# Fitting an antibody Fv to the helical face of SdhE

This site on the bacterial FAD assembly factor SdhE poses a mixed chemical problem: a binder must cover aromatic and aliphatic side chains while satisfying the charged and polar groups around them. All structures and outcomes described here come from computation, and none has been measured.

Target sequence: MATYDRPGGVEDPLAEQRKRLRFRSWHRGTKEINHLLGTFADDWIERLDAGQLARYEALLENSDPDLYDWITARAPPPSEFDDLLVLMRSVQGKPVTT

Starting Fv: VH: QVQLQESGPGLVKPSETLSLTCTVSGGSISSGFYLWGWIRQPPGKGLEWIGSIYGNTITGYNPSLKSRVTISVDTSKNQFSLKMNSMTAADTAVYYCARQSILLSKGGPLKLITAFDYWGQGTLVTVSS VL: QSALTQPPSVSGAPGQRVAISCTGSSANIGGGYSVHWYQQLPRTAPKLLIYGNSKRPSGVPDRFSGSQSGTSASLVITGLQPEDEADYFCQSNYGSPLSSVFGTGTKVTVL

Structure prediction before any mutation:
């Protein structure tokens, strides 16, 4: 797992947002979506810039079935999430169904 | 090893629609690790990116061409296609299809970076009456 | 969207060093998007030569090297050989992985 550590003495102005989004990523309605979102957040939330974080926060406002379909390539996402879905799919690969 | 091959008409009349197909062999067009792109090169000139497609449905287009370009995928034939409306003599070019690999930026804010790692041989499209 | 700027041509004698610049902006190279380089031999398709600023695909000789600084990148050919006579294009992304931009192209002539 790749991590990005901030230099000592410099606070991250987005730290509370990253913490909340990481928590929200793990606390969804099914095991499958928890795993898809949670592992993405664990691996990458520290490396998202302010714009990406804002779009990720907006993405999490959508239903679990929609998110599952978009991440697993069963349906196209709303276009505002195009770049983010390319990121999510490319670093996680296709989800494995259980 | 993946191979790409363009096919389509070499001659198109002005104002008509160009339709080109890229057939992919040695790999799946449905892979989530690649984009699939179209690039053109007018005779004696440079390369111009036309557009790319990811995940069968997510597209990006060159803003100067966006109003008249559509890229689509046919997964059953392992092909992706280019349609370009309202062709003019300025659109005469060699048209290439290519695969794009996805790279992550090192350190810092995360960026996805794409490179065209495999190209078709190219097909000349001439726009003439 | 503006092309990345390259010199139209460079030349060198066999065995010499040539360098090709590729100049962009904060929207592409300066925004953290790596630069890739393509070699196009006469009447052939382009071939990936350098990716991720400085990495060589298998089969590309180590006399080809790349670097990036600020909003610019450079391709260097050392030990110039006659078969290096070709067109060279840089390429990067423009603000997203769904948007690409090529350089204007540079003809390398071996004297």
């Amino acid at each position: 797992m790749a991590t990005y550590d901030r230099p000592g003495g410099v606070e991250d102005p987005l730290a509370e947002q990253r913490k909340r989004l990481r928590f929200r990523s793990w606390h969804r309605g099914t095991k499958e979506i928890n795993h898809l979102l949670g592992t993405f957040a664990d691996d990458w939330i520290e490396r998202l810039d302010a714009g990406q974080l804002a779009r990720y926060e907006a993405l999490l406002e959508n239903s679990d079935p929609d998110l599952y379909d978009w991440i697993t390539a069963r349906a196209p996402p709303p276009s505002e999430f195009d770049d983010l879905l390319v990121l999510m799919r490319s670093v996680q690969g296709k989800p494995v169904t259980t | 090893q993946v191979q790409l091959q363009e096919s389509g008409p070499g001659l198109v009349k002005p104002s008509e629609t160009l339709s080109l197909t890229c057939t992919v062999s040695g790999g799946s067009i449905s892979s989530g690790f690649y984009l699939w792109g179209w690039i053109r090169q007018p005779p004696g000139k440079g390369l111009e990116w036309i557009g790319s497609i990811y995940g069968n449905t997510i597209t990006g287009y060159n803003p100067s061409l966006k109003s008249r370009v559509t890229i689509s995928v046919d997964t059953s034939k392992n092909q992706f296609s280019l349609k370009m409306n309202s062709m003019t003599a300025a659109d005469t070019a060699v048209y290439y299809c290519a695969r794009q690999s996805i790279l992550l930026s090192k350190g810092g804010p995360l960026k996805l970076i794409t490179a065209f790692d495999y190209w078709g041989q190219g097909t000349l499209v001439t726009v003439s009456s | 969207q503006s092309a990345l700027t390259q010199p139209p041509s460079v030349s060198g004698a066999p065995g010499q060093r040539v360098a090709i610049s590729c100049t962009g902006s904060s929207a592409n190279i300066g925004g953290g998007y790596s630069v890739h380089w393509y070699q196009q031999l006469p009447r052939t398709a382009p071939k990936l030569l350098i990716y991720g600023n400085s990495k060589r695909p298998s089969g590309v000789p180590d006399r080809f090297s790349g670097s990036q600084s600020g909003t610019s990148a450079s391709l260097v050919i050392t030990g110039l050989q006659p078969e290096d006579e070709a067109d060279y294009f840089c390429q990067s992304n423009y603000g997203s992985p769904l948007s690409s931009v090529f350089g204007t192209g540079t003809k390398v002539t071996v004297l």

The prefixes H: and L: mark the binder's heavy and light chains; unprefixed residues belong to the target. Numbering is sequential along each chain rather than by an antibody convention.

Initially, CDR-H3 lies against Trp44 and Leu87, hydrogen-bonds to Arg47 and forms a salt bridge with Asp49. CDR-H2 and CDR-L3 meet around Val86. Each candidate is built from and compared with the template, the best design so far.

## Candidate 1

Mutating H:Ser30 to Glu, H:Pro109 to Asp and H:Lys111 to Tyr is predicted to be severely damaging. No reliable binding pose emerges. In the template, H:Ser30 has no stable contact, H:Pro109 grazes Arg47 and Asp49, and H:Lys111 pairs with Asp49. Removing that positive charge while adding a carboxylate nearby plausibly creates repulsion, though no mutation is tested alone.

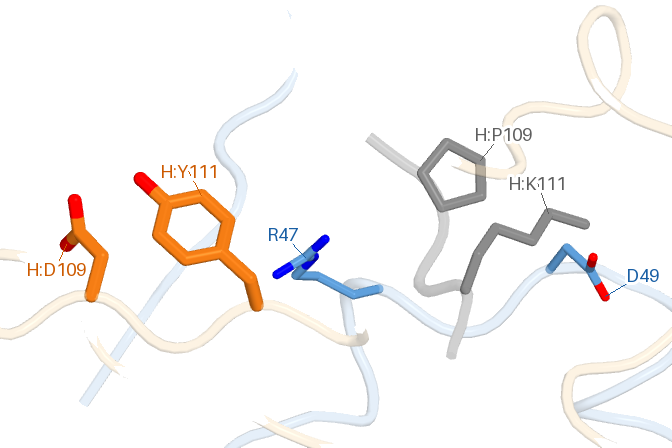
H:Lys111 to Tyr and H:Pro109 to Asp near Arg47 and Asp49, overlaid on the template's pose, with old side chains gray, new ones orange and target residues blue. Here and below, any dashes link polar atoms that lie close in one sampled model; some don't hold up in repeat predictions, and the text doesn't count them.

## Candidate 2

With H:Ser105 to Pro and L:Pro97 to Ile, the modelled interface improves. L:Pro97 only brushes Asp83 and Val86; isoleucine rests against both and adds a backbone hydrogen bond to Asp83, probably through the amide hydrogen that proline lacks. H:Pro105 gives up serine's side-chain bond to Arg47 but keeps the backbone bond, while H:Leu112 loses contact with Val86. Both mutations enter the template.

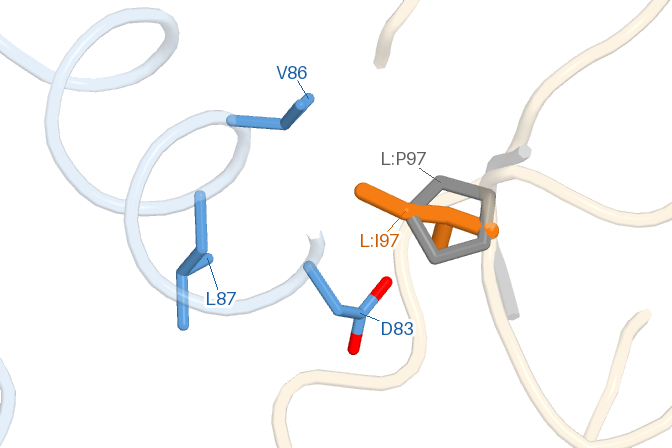
L:Pro97 to Ile beside Asp83, Val86 and Leu87.

## Candidate 3

H:Leu104 to Gly and H:Lys106 to His are predicted to destabilize the complex greatly. Glycine scarcely reaches Trp44, which leucine covered, and histidine loses lysine's faint contact with Arg47. The pose shifts, gaining contacts at Val96 and Thr97 but breaking the bonds from H:Pro105 to Arg47 and L:Ser96 to Asp83. Lost hydrophobic bulk and a looser loop may both contribute.

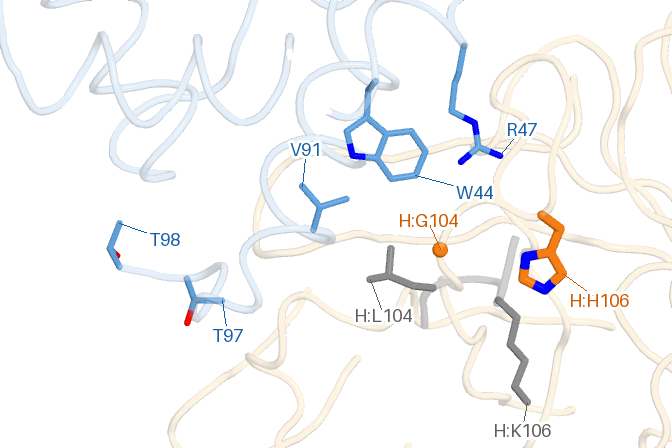
H:Leu104 to Gly and H:Lys106 to His with Trp44, Arg47, Val91, Thr97 and Thr98.

## Candidate 4

H:Leu103 to Gln and L:Ser96 to His are predicted to be tolerated, with no clear gain. Neither residue at H:103 engages the target steadily. Histidine leans against Asp83 where serine formed a hydrogen bond, suggesting that this bond is replaceable. The template stays unchanged.

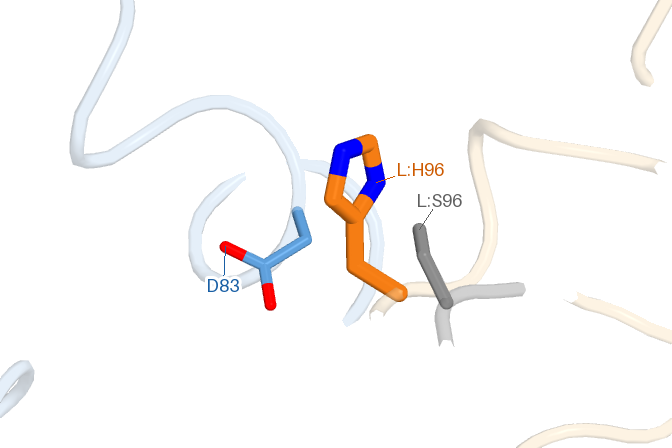
L:Ser96 to His next to Asp83.

## Candidate 5

The modelled interface deteriorates sharply with H:Tyr54 to Arg and H:Thr57 to Asp. The pose becomes too uncertain to assign contacts. In the template, tyrosine lies against Val86 and Arg89, and threonine against Pro76. Arginine would bring like charge toward Arg89, and aspartate would put a charge beside a nonpolar ring; either could be costly.

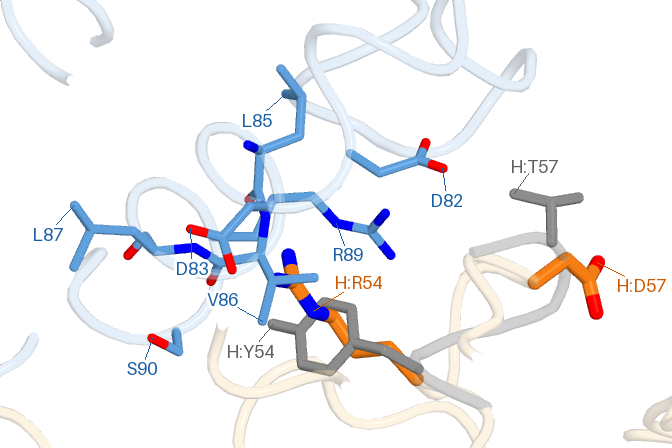
H:Tyr54 to Arg and H:Thr57 to Asp, overlaid on the template's pose, with Asp82, Asp83, Val86, Arg89 and neighbors.

## Candidate 6

Combining H:Tyr54 to Ile, H:Gly107 to Pro and H:Leu112 to Tyr is predicted to be highly damaging. Again there is no dependable pose. The mutations remove the ring over Val86 and Arg89, constrain a backbone that bonds to Arg47, and enlarge the side chain against Leu87. Their effects cannot be separated.

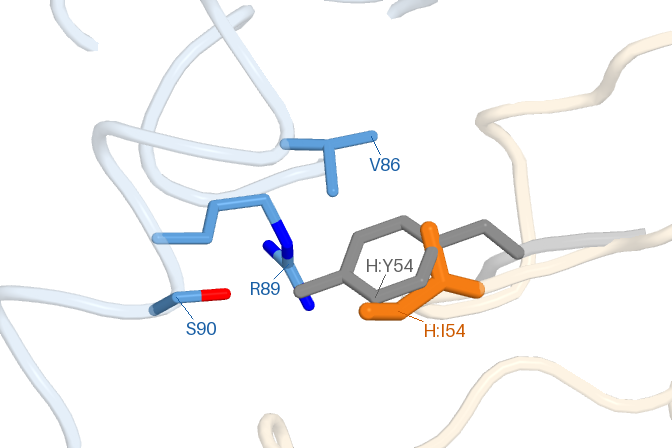
H:Tyr54 to Ile near Val86, Arg89 and Ser90.

## Candidate 7

H:Leu110 to Phe and H:Leu112 to Phe are predicted to destabilize the complex. H:Phe110 retains leucine's contacts with Trp44, Arg47 and Leu87, while H:Phe112 reaches beyond Leu87 to Asp83 and Val86. However, the pose moves, separating H:Ile102 from Ser90 and breaking the L:Ser96 bond to Asp83. The paired rings may be too bulky for this space.

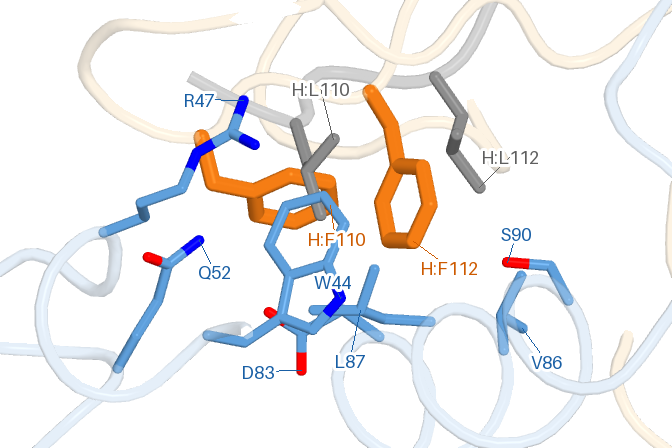
H:Leu110 to Phe and H:Leu112 to Phe among target residues including Trp44, Arg47, Val86 and Leu87.

## Candidate 8

H:Phe33 to Gln, H:Gly55 to Gln and H:Leu110 to Ala are predicted to be advantageous. H:Gln33 preserves the contact with Lys94. H:Gln55 hydrogen-bonds to Arg89, where glycine offered no steady contact. H:Ala110 gives up Leu87 but keeps Trp44 and the backbone pairing with Arg47, and recovers the starting design's backbone bond to Gln52. A smaller side chain may let the loop settle closer, although the gain belongs to the set. All three are carried forward.

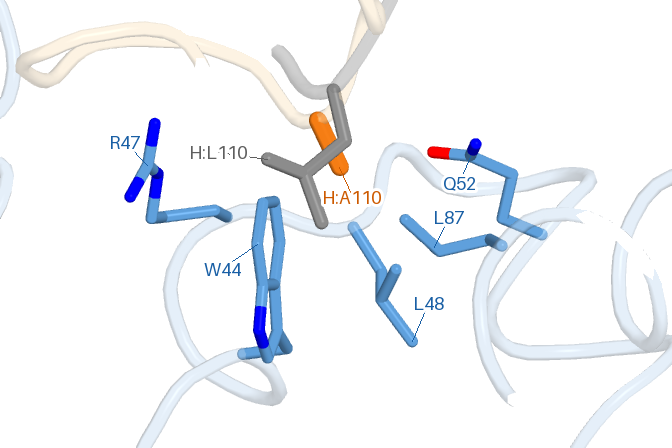
H:Leu110 to Ala with Trp44, Arg47, Leu48, Gln52 and Leu87.

## Candidate 9

After H:Lys106 to Asn and H:Ala110 to Asn, the modelled interface deteriorates. Position H:106 loses Thr98, and H:110 loses its hold on Trp44, Arg47 and Gln52. H:Pro105 and H:Gly107 also release Arg47, and H:Leu104 leaves Val91. A polar amide may be poorly suited to a spot where leucine, phenylalanine and alanine all maintain contact.

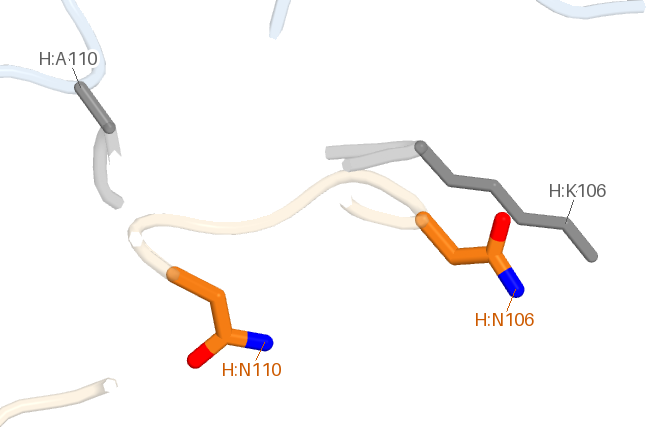
H:Ala110 to Asn and H:Lys106 to Asn, with the old binder overlaid on the new pose and no target residue near enough to draw.

## Candidate 10

H:Ser31 to Gly and L:Tyr94 to Glu are predicted to stabilize the complex. Neither position contacts the target steadily, before or after, so the effect is presumably indirect. H:Gln33 now rests against and hydrogen-bonds to Ser90, and H:Ala110 gains Leu48. Meanwhile, H:Tyr54 and H:Ile102 lose contacts with Ser90, and H:Leu104 leaves Trp44. This candidate becomes the template.

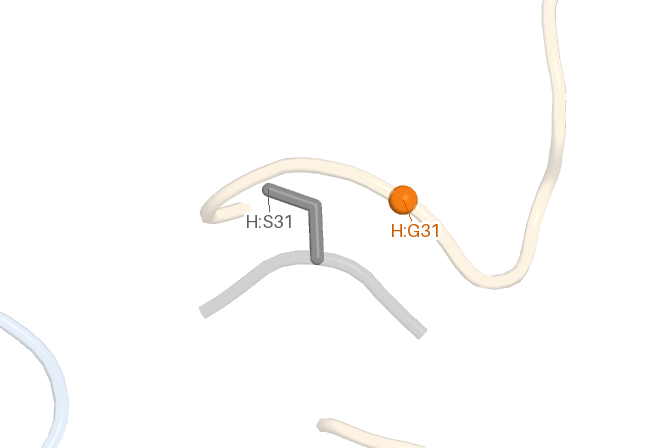
H:Ser31 to Gly, with no target residue close enough to show.

## Candidate 11

A large predicted destabilization follows H:Lys106 to Asp, H:Thr114 to Asn and L:Ser99 to Arg. Lysine's slight contact with Arg47 disappears; the other positions have no lasting contact in either form. H:Gln33 trades its contacts with Ser90 for a bond to that residue's backbone, and H:Ala110 loses Leu48. H:Tyr54 gains a bond to the Ser90 backbone and H:Thr57 meets Pro76. These rearrangements do not readily explain so large a loss.

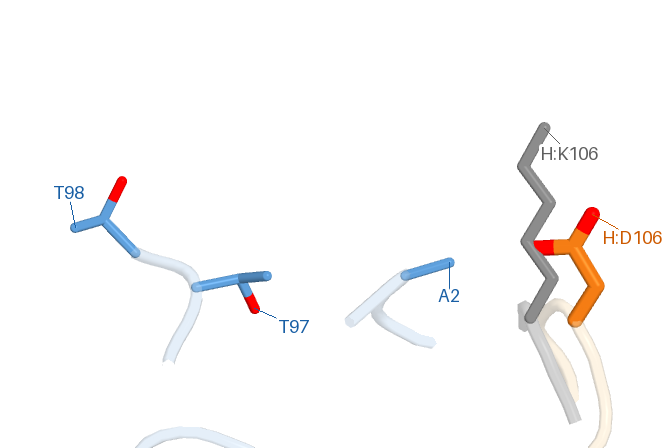
H:Lys106 to Asp with Ala2, Thr97 and Thr98.

## Candidate 12

H:Lys106 to Asp and L:Ser99 to Arg, without the H:114 mutation, are predicted to be damaging. Aspartate skims Arg47 as lysine does, and L:99 remains out of steady contact. H:Thr57 gains Pro76, but the H:Gln33 bond to Ser90 and the H:Ala110 contact with Leu48 vanish. The milder loss suggests that H:Thr114 to Asn adds to the damage in candidate 11.

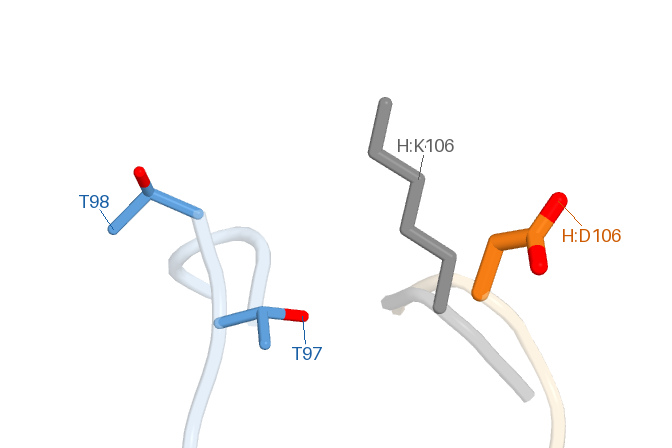
H:Lys106 to Asp near Thr97 and Thr98.

## Candidate 13

The modelled interface deteriorates under H:Gln55 to Leu, H:Lys106 to Asp and H:Leu112 to Pro. Leucine touches Arg89 but cannot reproduce glutamine's hydrogen bond. Proline keeps Leu87 but loses Val86, which H:Leu112 covers in this template. H:106 still just brushes Arg47. H:Leu104 regains Trp44, while H:Gln33 lets go of Ser90. Any of these losses could matter.

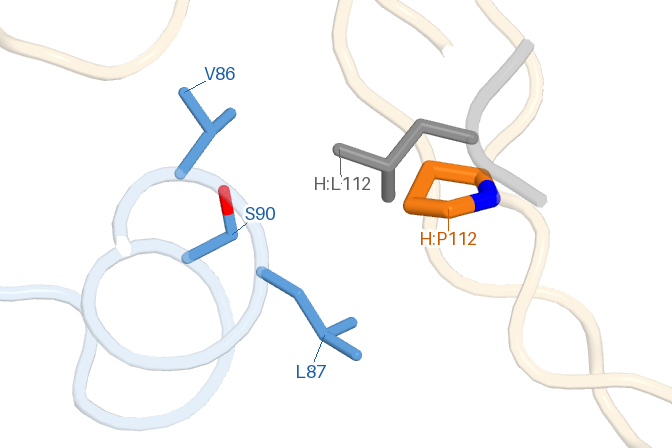
H:Leu112 to Pro beside Val86, Leu87 and Ser90.

## Candidate 14

Pairing H:Lys106 to Asp with H:Thr114 to Asn is predicted to destabilize the complex. Aspartate adds only glancing contacts with Val96 and Thr97, and H:114 stays unengaged. H:Gln33 again loses Ser90, and H:Ala110 loses Leu48. Every candidate carrying H:Asp106 falls behind, which casts suspicion on this charge reversal, though it never appears alone.

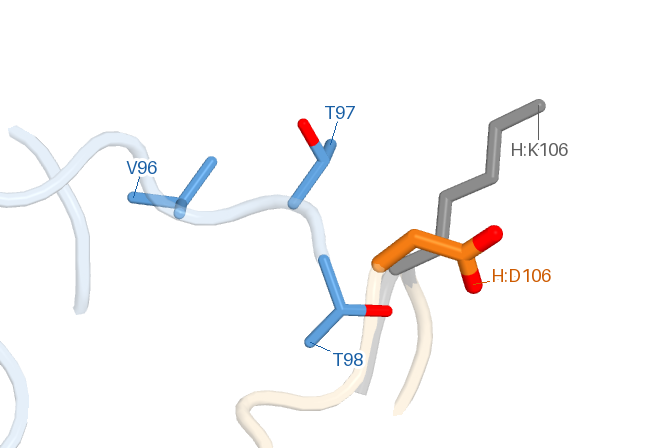
H:Lys106 to Asp with Val96, Thr97 and Thr98.

## Candidate 15

H:Lys111 to His and H:Leu112 to Ile are predicted to be strongly damaging. The salt bridge with Asp49 becomes a hydrogen bond, while isoleucine retains Val86 and Leu87. The H:Gln33 bond to Ser90 and the H:Ala110 contact with Leu48 also disappear. Histidine is shorter and usually neutral, so weaker charge pairing is a likely cause, consistent with candidate 1; isoleucine's branching could contribute too.

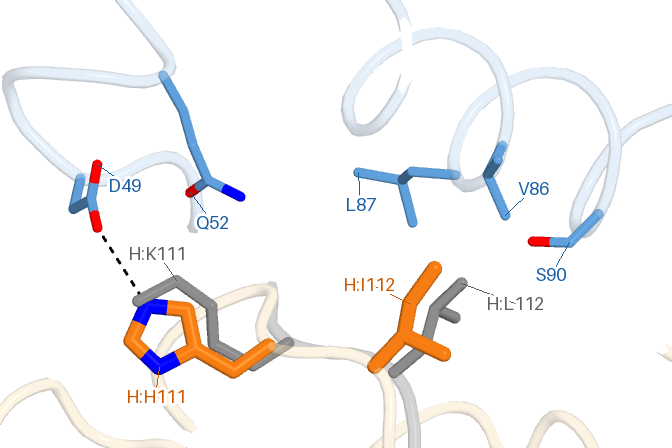
H:Lys111 to His and H:Leu112 to Ile with Asp49, Gln52, Val86, Leu87 and Ser90.

## The resulting design

Candidate 10 is the best overall, accumulating the mutations of candidates 2, 8 and 10. Its interface is confidently modelled and predicted to be far better than the starting one.

Final Fv: VH: QVQLQESGPGLVKPSETLSLTCTVSGGSISGGQYLWGWIRQPPGKGLEWIGSIYQNTITGYNPSLKSRVTISVDTSKNQFSLKMNSMTAADTAVYYCARQSILLPKGGPAKLITAFDYWGQGTLVTVSS VL: QSALTQPPSVSGAPGQRVAISCTGSSANIGGGYSVHWYQQLPRTAPKLLIYGNSKRPSGVPDRFSGSQSGTSASLVITGLQPEDEADYFCQSNEGSILSSVFGTGTKVTVL

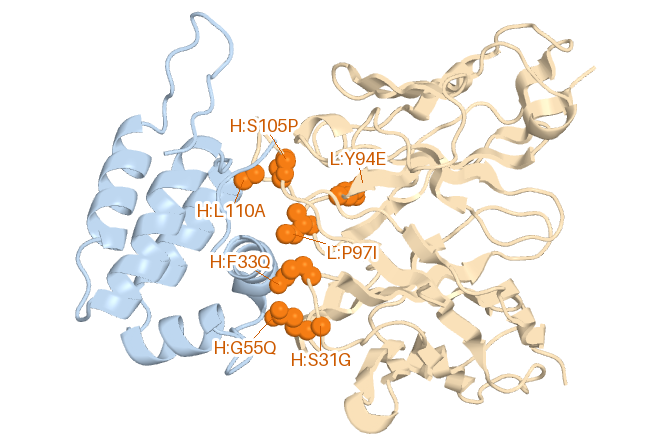
The final complex, with the target pale blue, the binder pale orange and side chains that differ from the start as orange spheres.

## What this target wants

The predictions favor a CDR-H3 backbone that hydrogen-bonds to Arg47 through H:Pro105, H:Gly107, H:Gly108 and H:Ala110, with a small nonpolar residue at H:110 against Trp44 and Leu48 and a positive H:Lys111 facing Asp49.

Around Val86 and Leu87, they favor hydrophobic cover from H:Tyr54, H:Ile58, H:Leu112, L:Ile97 and L:Leu98, with H:Leu104 over Val91. At the polar rim, neutral hydrogen-bonding side chains fit: H:Gln33 at Ser90 and H:Gln55 at Arg89.

The predictions disfavor designs that replace H:Lys111, H:Tyr54 or H:Lys106, strip H:104 to glycine, put asparagine at H:110, or crowd H:110 and H:112 with rings. Because every candidate combines mutations, these preferences for individual positions remain inferences.